# Editing a helical minibinder against a YdhG-like domain

The surface covered by the binder centred on a patch of tyrosine and methionine side chains, bordered by polar loops and by a helix ending in a lysine-rich tail. It belonged to our target, a YdhG-like domain-containing protein from Alteromonadaceae. Every structure and outcome here was predicted by computer, and none was measured in an experiment.

Target sequence: MTNAQQFTSVEQYIAAQPEEKQQVLSQLRQAVVTNLPTGFSECINYNMIGYVVPHQLFPAGYHCNPELPLPFMNLAAQKSHYGFYHMGIYAMPELESWFRGRYAQAVPTKLDMGKSCIRFKNPKHIPYDLIGELVSKVSVDDWISVYQSSIVKKA

Starting binder: GEEEEEEREEEELRELIERYRRKAKELFGDSDDFYDLLFYFENGSYFLLRYYSLEEIERIFNAVIKEYEENR

Structure prediction before any mutation:
Amino acid sequence: MTNAQQFTSVEQYIAAQPEEKQQVLSQLRQAVVTNLPTGFSECINYNMIGYVVPHQLFPAGYHCNPELPLPFMNLAAQKSHYGFYHMGIYAMPELESWFRGRYAQAVPTKLDMGKSCIRFKNPKHIPYDLIGELVSKVSVDDWISVYQSSIVKKA
Amino acid sequence: GEEEEEEREEEELRELIERYRRKAKELFGDSDDFYDLLFYFENGSYFLLRYYSLEEIERIFNAVIKEYEENR
Repeated sequence: MTNAQQFTSVEQYIAAQPEEKQQVLSQLRQAVVTNLPTGFSECINYNMIGYVVPHQLFPAGYHCNPELPLPFMNLAAQKSHYGFYHMGIYAMPELESWFRGRYAQAVPTKLDMGKSCIRFKNPKHIPYDLIGELVSKVSVDDWISVYQSSIVKKA
Repeated sequence: GEEEEEEREEEELRELIERYRRKAKELFGDSDDFYDLLFYFENGSYFLLRYYSLEEIERIFNAVIKEYEENR
């Protein structure tokens, strides 16, 4: 049984949040959208704000369900933090190393990274400019290439 | 042939991911930890598949779930 998506637009998702979270989410969305390379599409997926490679650019779709477009990033407001999911940072070690170094320089608190999520608990410490820089580093073609190379087994 | 073997392996991977999605949902509900694990099972498994069998990936998934259970 799959959960039905509660939201049909990013605007609806943001509007459903408490006012304080709406402001933070809007700033995060702004940092992403302003820096997002050409070709990614904004949508709702996983009951979150999502950024995907549309089937027009990657007809094979997502390996988990080819009817779904290939995911790349998500933004969410959770009960106690904001979640930022950037699939490229976990797939590209040099990108992760760069981000961790820059984060340590820019933010007084320690980076909280899970297996696929960067967590921001104090909204005053969200590094919007750095997030925008990260978002700009992986093109649609880069992400497709990295994604496809992941399914080729080494000999 | 090779195309048929790759298609079968992808189907087996989808089934593995679905089993672990359900397991994580049962343990963590509709929480941030659930989605952190979900994206890891879905996306991270592609990197793991380059180096590991599906059996080995399942052991890795179990270890990661255990880590999240112990830290919640």

The binder had 72 residues in three helices. Helix 2 supplied most of the interface, while helix 1 reached target His63 and Cys64, and helix 3 met target Lys115. Each trial applied script-chosen edits to the current lead, meaning the best binder so far.

## The rim of the site

Trial 1 was Arg21Leu + Asn43Ile + Arg50Glu. Binder Arg21 had grazed target Met1, Asn43 had hydrogen-bonded to target Tyr62 and touched Met87, and Arg50 had rested on target Ser150 near Lys154. The variant scored far below the starting design. It could not be placed reliably on the target, so no contacts explained the loss, although glutamate near a lysine might have looked attractive.

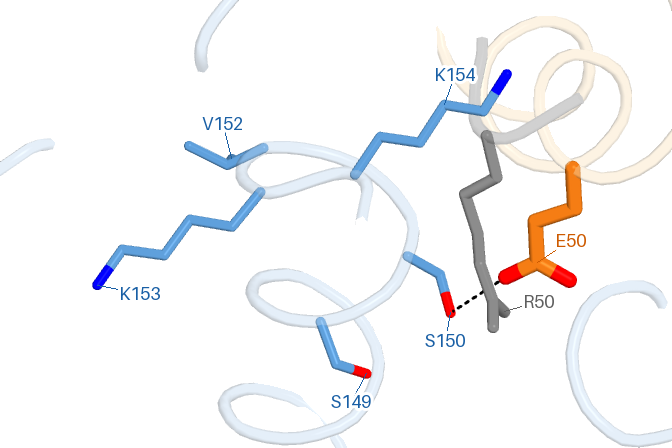
Arg50Glu is shown near target Ser150 and Lys154, with the old side chain gray, the new one orange and target residues blue. These views use one predicted model apiece and draw its polar contacts as dashes; the text counts only contacts that most of the models share.

In trial 2, Glu10Asn + Arg14Lys + Tyr40Leu, the old glutamate had brushed target Ile151, the arginine had bonded to the target's His63 backbone and touched Cys64, and the tyrosine had lain against target Lys115. The edits were predicted to impair binding. Leu40 met target Lys115 and Ser116, but neither edited position in helix 1 held a lasting contact, and the binder shifted. Losing the arginine's anchor may have contributed.

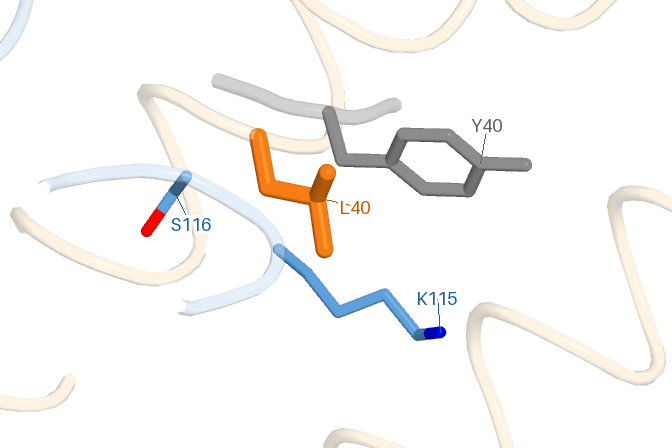
Tyr40Leu appears beside target Lys115 and Ser116.

Trial 3 brought Asp32Glu + Ser45Ala to helix 2. Asp32 had touched target Gln78, hydrogen-bonded to His81 and Tyr85, and formed a salt bridge with Arg119, while binder Ser45 had no regular partner. This design ranked lower. Glu32 kept only target Gln78 and Ala45 found nothing, suggesting that a polar network had been lost with too little in return.

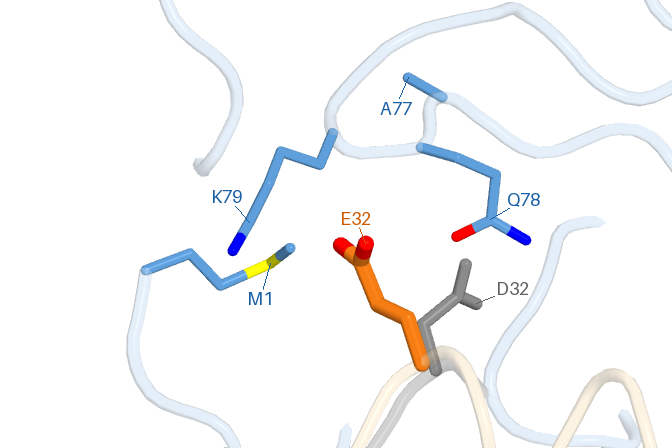
Asp32Glu is drawn near target Gln78 and Lys79, with the old binder laid onto the new pose.

Trial 4 combined Glu6Ala + Asp32Glu + Gly44Val. Of the old residues, only Asp32 had steadily engaged the target, through that same network. The modelled interaction got stronger, and this became the current lead. Glu32 lay along target Gln78 and Lys79, bonding to the latter's backbone, Val44 reached target Tyr90, and Ala6 stayed free. The new nonpolar contact plausibly helped, but no edit was isolated.

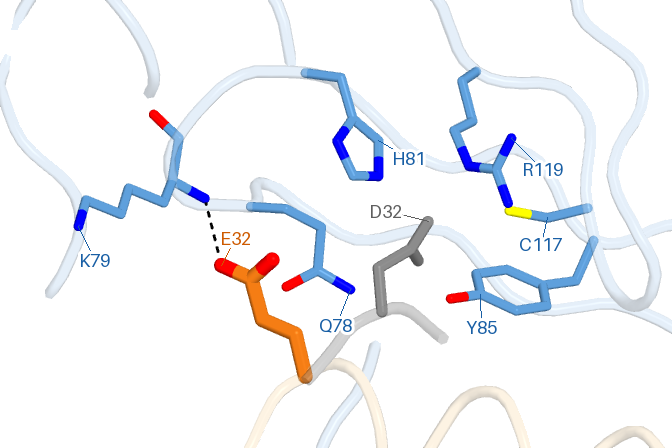
Asp32Glu sits among target Gln78, Lys79, His81 and Arg119.

Trial 5, Ile17Thr + Arg50Gln, replaced residues that had leaned on target Cys64 and Ser150, respectively. It was expected to hurt badly. Gln50 kept target Ser150 and added hydrogen bonds to Lys154, but Thr17 scarcely reached the cysteine. Perhaps new bonds at an exposed tail could not repay the loss of hydrophobic cover.

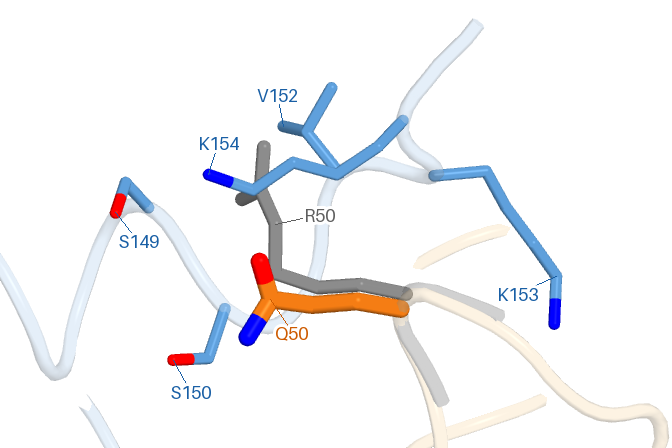
Arg50Gln is shown with target Ser150, Lys153 and Lys154.

## The central tyrosines and their surroundings

Trial 6 was Glu42Met + Leu49Phe. Binder Glu42, midway along helix 2, had nestled against target Tyr46, Tyr62 and Cys64, hydrogen-bonding to both tyrosines. Leu49 had skimmed target Ser150. The pair ranked far lower than the current lead. Met42 kept the neighbours and backbone bonds but lost the side-chain bonds, while Phe49 reached target Ile151 and Lys153. The tyrosine hydroxyls probably preferred a carboxylate, a far better hydrogen-bond acceptor than methionine.

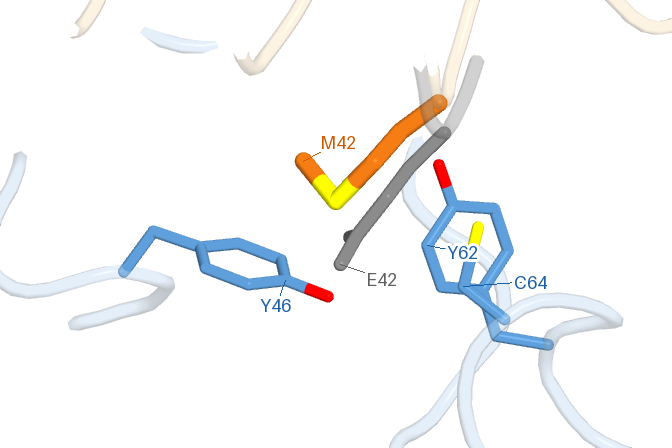
Glu42Met faces target Tyr46, Tyr62 and Cys64.

Trial 7, Leu13Thr + Glu42Leu, changed that glutamate along with a helix 1 leucine that had lightly touched target His63. Predicted binding was severely impaired. No dependable arrangement emerged, so contacts offered no explanation, though a leucine side chain could not have made the glutamate's hydrogen bonds.

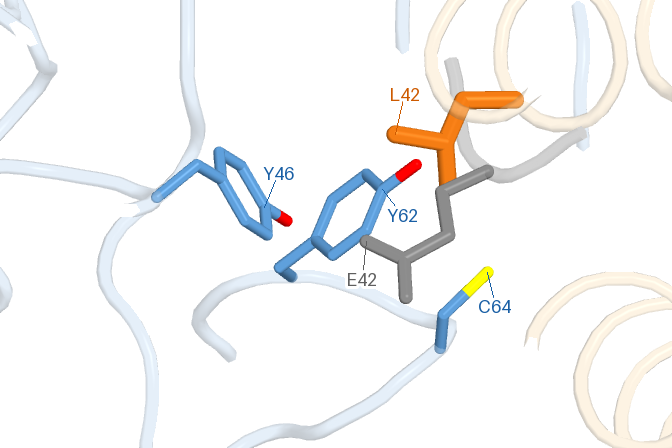
Glu42Leu is drawn with target Tyr46, Tyr62 and Cys64.

In trial 8, Phe39Tyr + Glu42Arg, the glutamate was replaced together with a phenylalanine that had sat among target Tyr46, Tyr85, Met87 and Ser116. The result scored below the current lead. Tyr39 added contact with target Asn74, and Arg42 stayed against target Tyr46 and Tyr62 without bonding to them. The missing acceptor was again a possible cause.

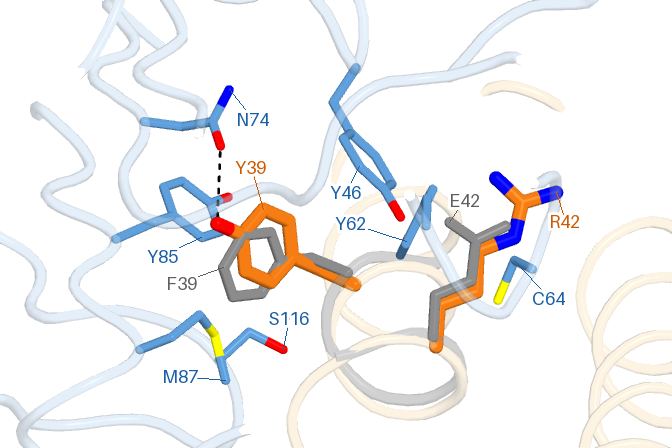
Phe39Tyr + Glu42Arg appears among target Tyr46, Tyr62, Asn74 and Tyr85.

Trial 9 introduced Ile17Asn + Asp36Tyr + Val44Tyr. The isoleucine had covered target Cys64, the aspartate had bonded to target Tyr85 and, through its own backbone, Ser116, and the valine had met target Tyr90. The modelled interaction became much weaker. The binder's placement was uncertain, so crowding by the new rings was only a guess.

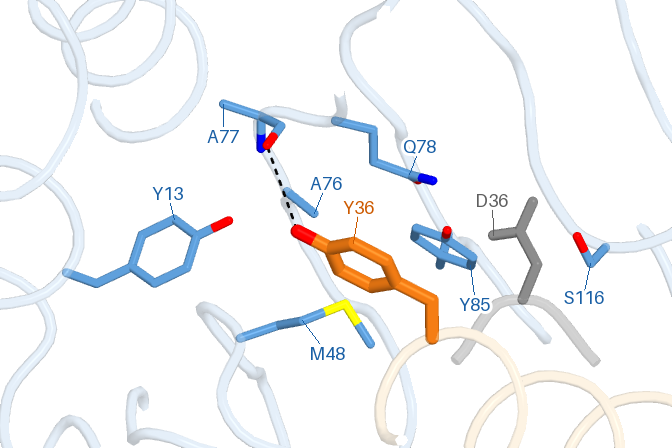
Asp36Tyr is shown near target Met48, Gln78, Tyr85 and Ser116.

Trial 10 was Asp36Ser + Phe39Trp + Val64Ser. Binder Asp36 and Phe39 had shared target Tyr85 and Ser116, and Val64, in helix 3, had touched target Lys115. The combination was expected to hurt. Trp39 reached further, to target His86 and Tyr90, and bonded to Asn74. Ser36 bonded to target Ser116 but lost Tyr85, and Ser64 stayed beside the lysine. The smaller serines may have cost more than the larger ring offered.

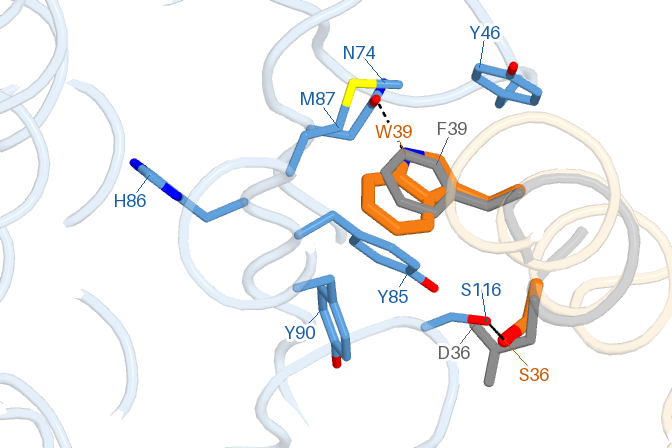
Asp36Ser + Phe39Trp is drawn with target Asn74, Tyr85, Tyr90 and Ser116.

Trial 11, Leu13Gln + Arg50Leu, altered the flanks, where the leucine had grazed target His63 and the arginine had rested on target Ser150. It scored far below the current lead. Each new residue made only glancing contact with the old partner, and binder Arg14 lost its hold on target His63. Both flanks seemed to have loosened.

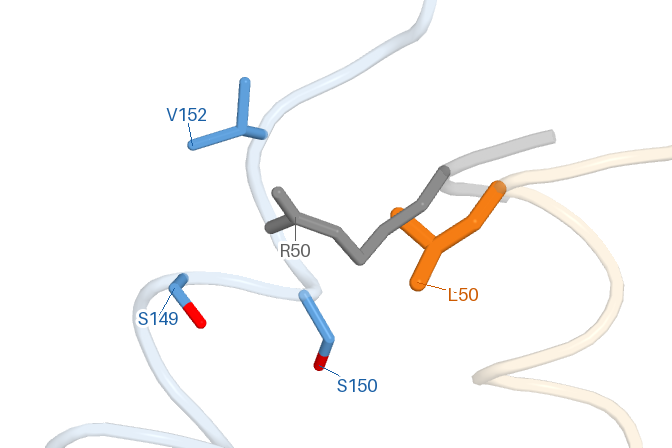
Arg50Leu lies near target Ser149, Ser150 and Val152.

Trial 12 paired Phe39Trp + Phe47Leu. Phe39 had occupied the pocket by target Tyr85 and Met87, while Phe47 had touched target Ala91, Trp143 and Ser150. The edits were predicted to improve binding, and both joined the current lead. Trp39 kept the old ring's partners, added target Tyr90 and hydrogen-bonded to Asn74. Leu47 settled against target Tyr90 and Ala91. An indole, offering both a broad face and a hydrogen-bond donor, likely suited this pocket, although its share could not be separated from the leucine's.

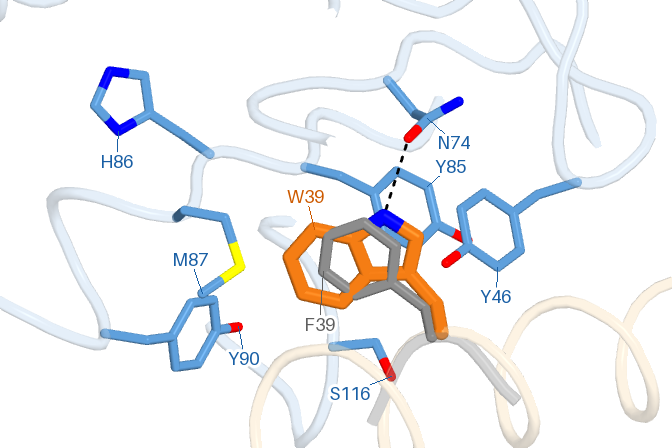
Phe39Trp sits among target Tyr46, Asn74, Tyr85, Met87 and Tyr90.

## The target's terminal helix and tail

Trial 13 was Glu42Lys + Tyr46Phe + Leu47Thr. The binder's own Tyr46 had lain against target His63, Tyr147, Ser150 and Ile151. Glu42 had bonded to the target's Tyr46, and Leu47 had touched target Tyr90 and Ala91. The design ranked far lower. Phe46 added target Met87 and Trp143, but Lys42 made no side-chain hydrogen bond and Thr47 kept only target Ala91. Those losses may have outweighed the extra contact.

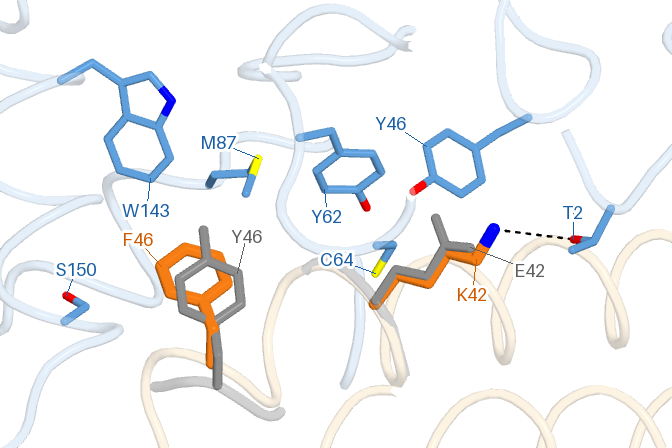
Glu42Lys + Tyr46Phe is shown with target Tyr46, Tyr62, Met87 and Trp143.

Trial 14, Tyr35Ile + Tyr46Phe, changed the same binder tyrosine and another that had leaned on target Tyr46 and Asn47. The modelled interaction weakened. Ile35 met target Met48 instead, while Phe46 kept the old contacts and added target Met87. Either the lost ring at 35 or the lost hydroxyl at 46 could have been responsible.

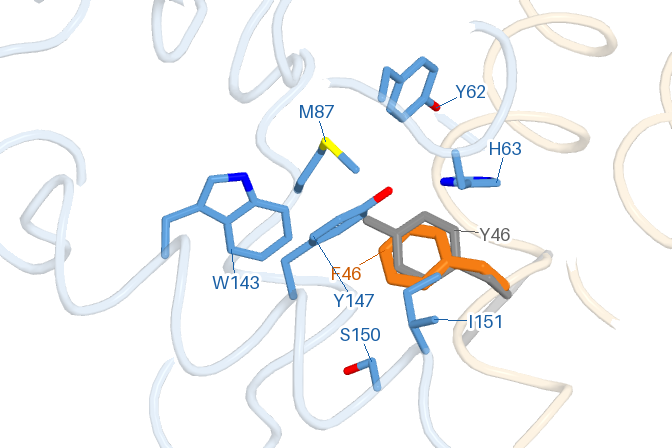
Tyr46Phe appears beside target His63, Met87, Tyr147 and Ile151.

In trial 15, Glu9Arg + Leu48Met, the helix 1 glutamate had formed a salt bridge with target Lys153, and the helix 2 leucine had no lasting target contact. The variant scored above the current lead and replaced it. Arg9 now sat near a like charge, and binder Met48 found no partner, so their own contacts did not explain the gain. Elsewhere, Ala6 reached target Ile151 and Glu42 regained its side-chain bond to target Tyr62, hinting at an indirect effect.

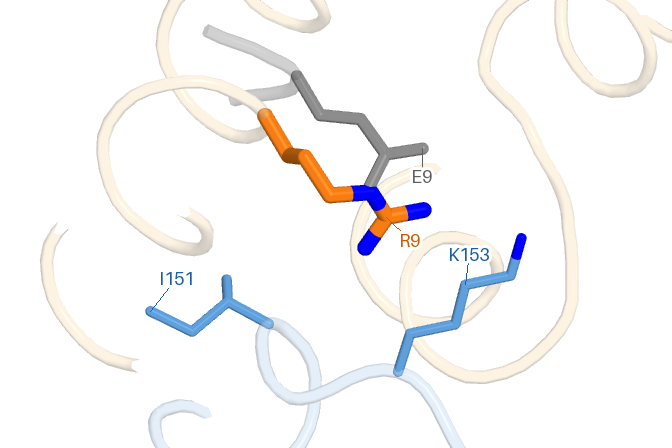
Glu9Arg is drawn near target Ile151 and Lys153.

Trial 16 combined Leu38Pro + Tyr46Ile + Glu67Asp. The leucine had touched target Tyr46, the tyrosine had spanned target His63 and the terminal helix, and the glutamate had paired with target Lys115. These edits were expected to hurt. Asp67 preserved the salt bridge, but Pro38 hardly met its neighbour, and Ile46 kept only target His63 and Ile151. Reduced contact and proline's strain on a helix were both plausible causes.

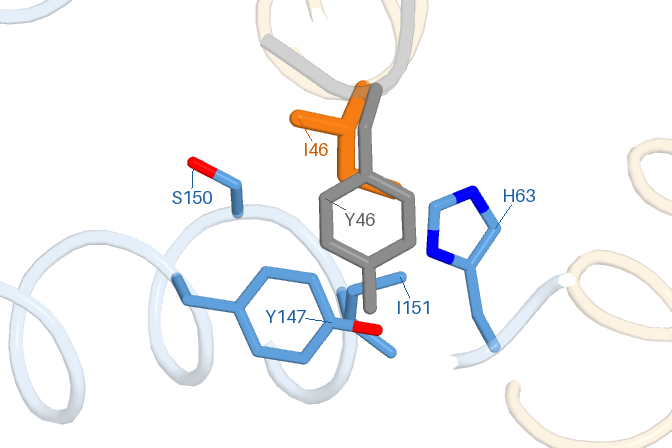
Tyr46Ile faces target His63, Tyr147, Ser150 and Ile151.

Trial 17, Glu2Arg + Tyr46Gln, replaced that spanning tyrosine and a glutamate that had brushed target Val152. It ranked lower than the current lead. Arg2 contacted target Lys153 despite their like charges. Gln46 bonded to target His63 and touched Tyr147 but gave up Ser150 and Ile151, suggesting that a slender amide could not cover what the ring had.

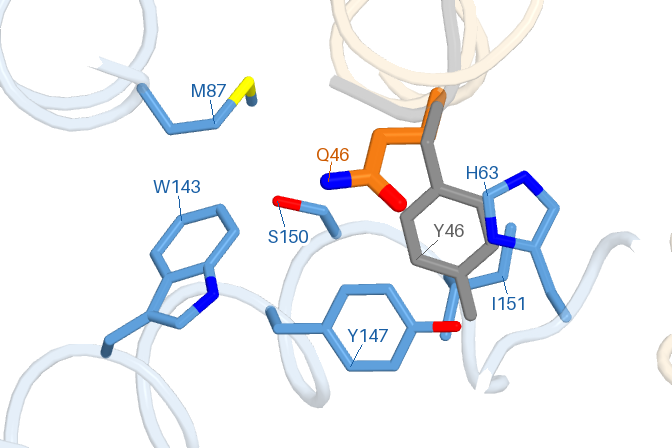
Tyr46Gln is shown with target His63, Tyr147, Ser150 and Ile151.

## The whole interface

The best design came from trial 15 and ranked far higher than the start. It carried Glu6Ala + Glu9Arg + Asp32Glu + Phe39Trp + Gly44Val + Phe47Leu + Leu48Met.

Final binder: GEEEEAERREEELRELIERYRRKAKELFGDSEDFYDLLWYFENVSYLMLRYYSLEEIERIFNAVIKEYEENR

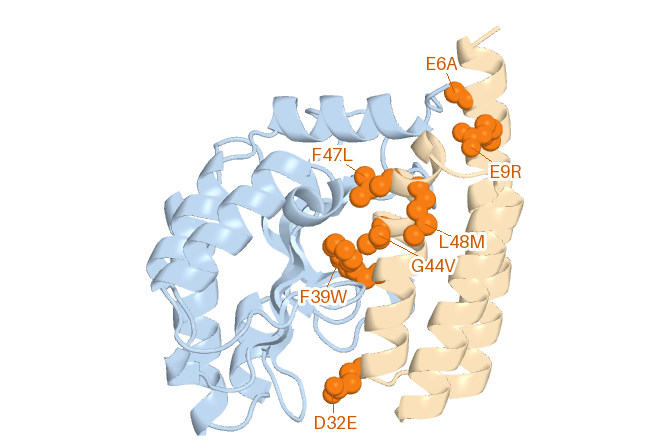
The final complex is shown with the target pale blue, the binder pale orange and side chains that differ from the start as orange spheres.

So what did this target want? Because edits always came in groups, each preference remained an inference. The predictions favored an interface carried by helix 2, with tryptophan at binder position 39 filling the aromatic pocket and bonding to target Asn74, accompanied by leucine at 47. They favored glutamate at 42, accepting hydrogen bonds from target Tyr46 and Tyr62, and tyrosine at 46, bridging target His63 and the terminal helix.

Around that core, they favored keeping binder Arg14 and Ile17 over target Cys64, along with the binder's aromatic Tyr35, its hydrogen-bonding Asp36 and Asn43, and its long Arg50. Every design that replaced binder Ile17, Glu42, Tyr46 or Arg50 ranked lower. The predictions argued against nonpolar or positive side chains at 42, smaller ones at 46 and proline within helix 2, and against choosing residues near the target's lysine tail by charge alone.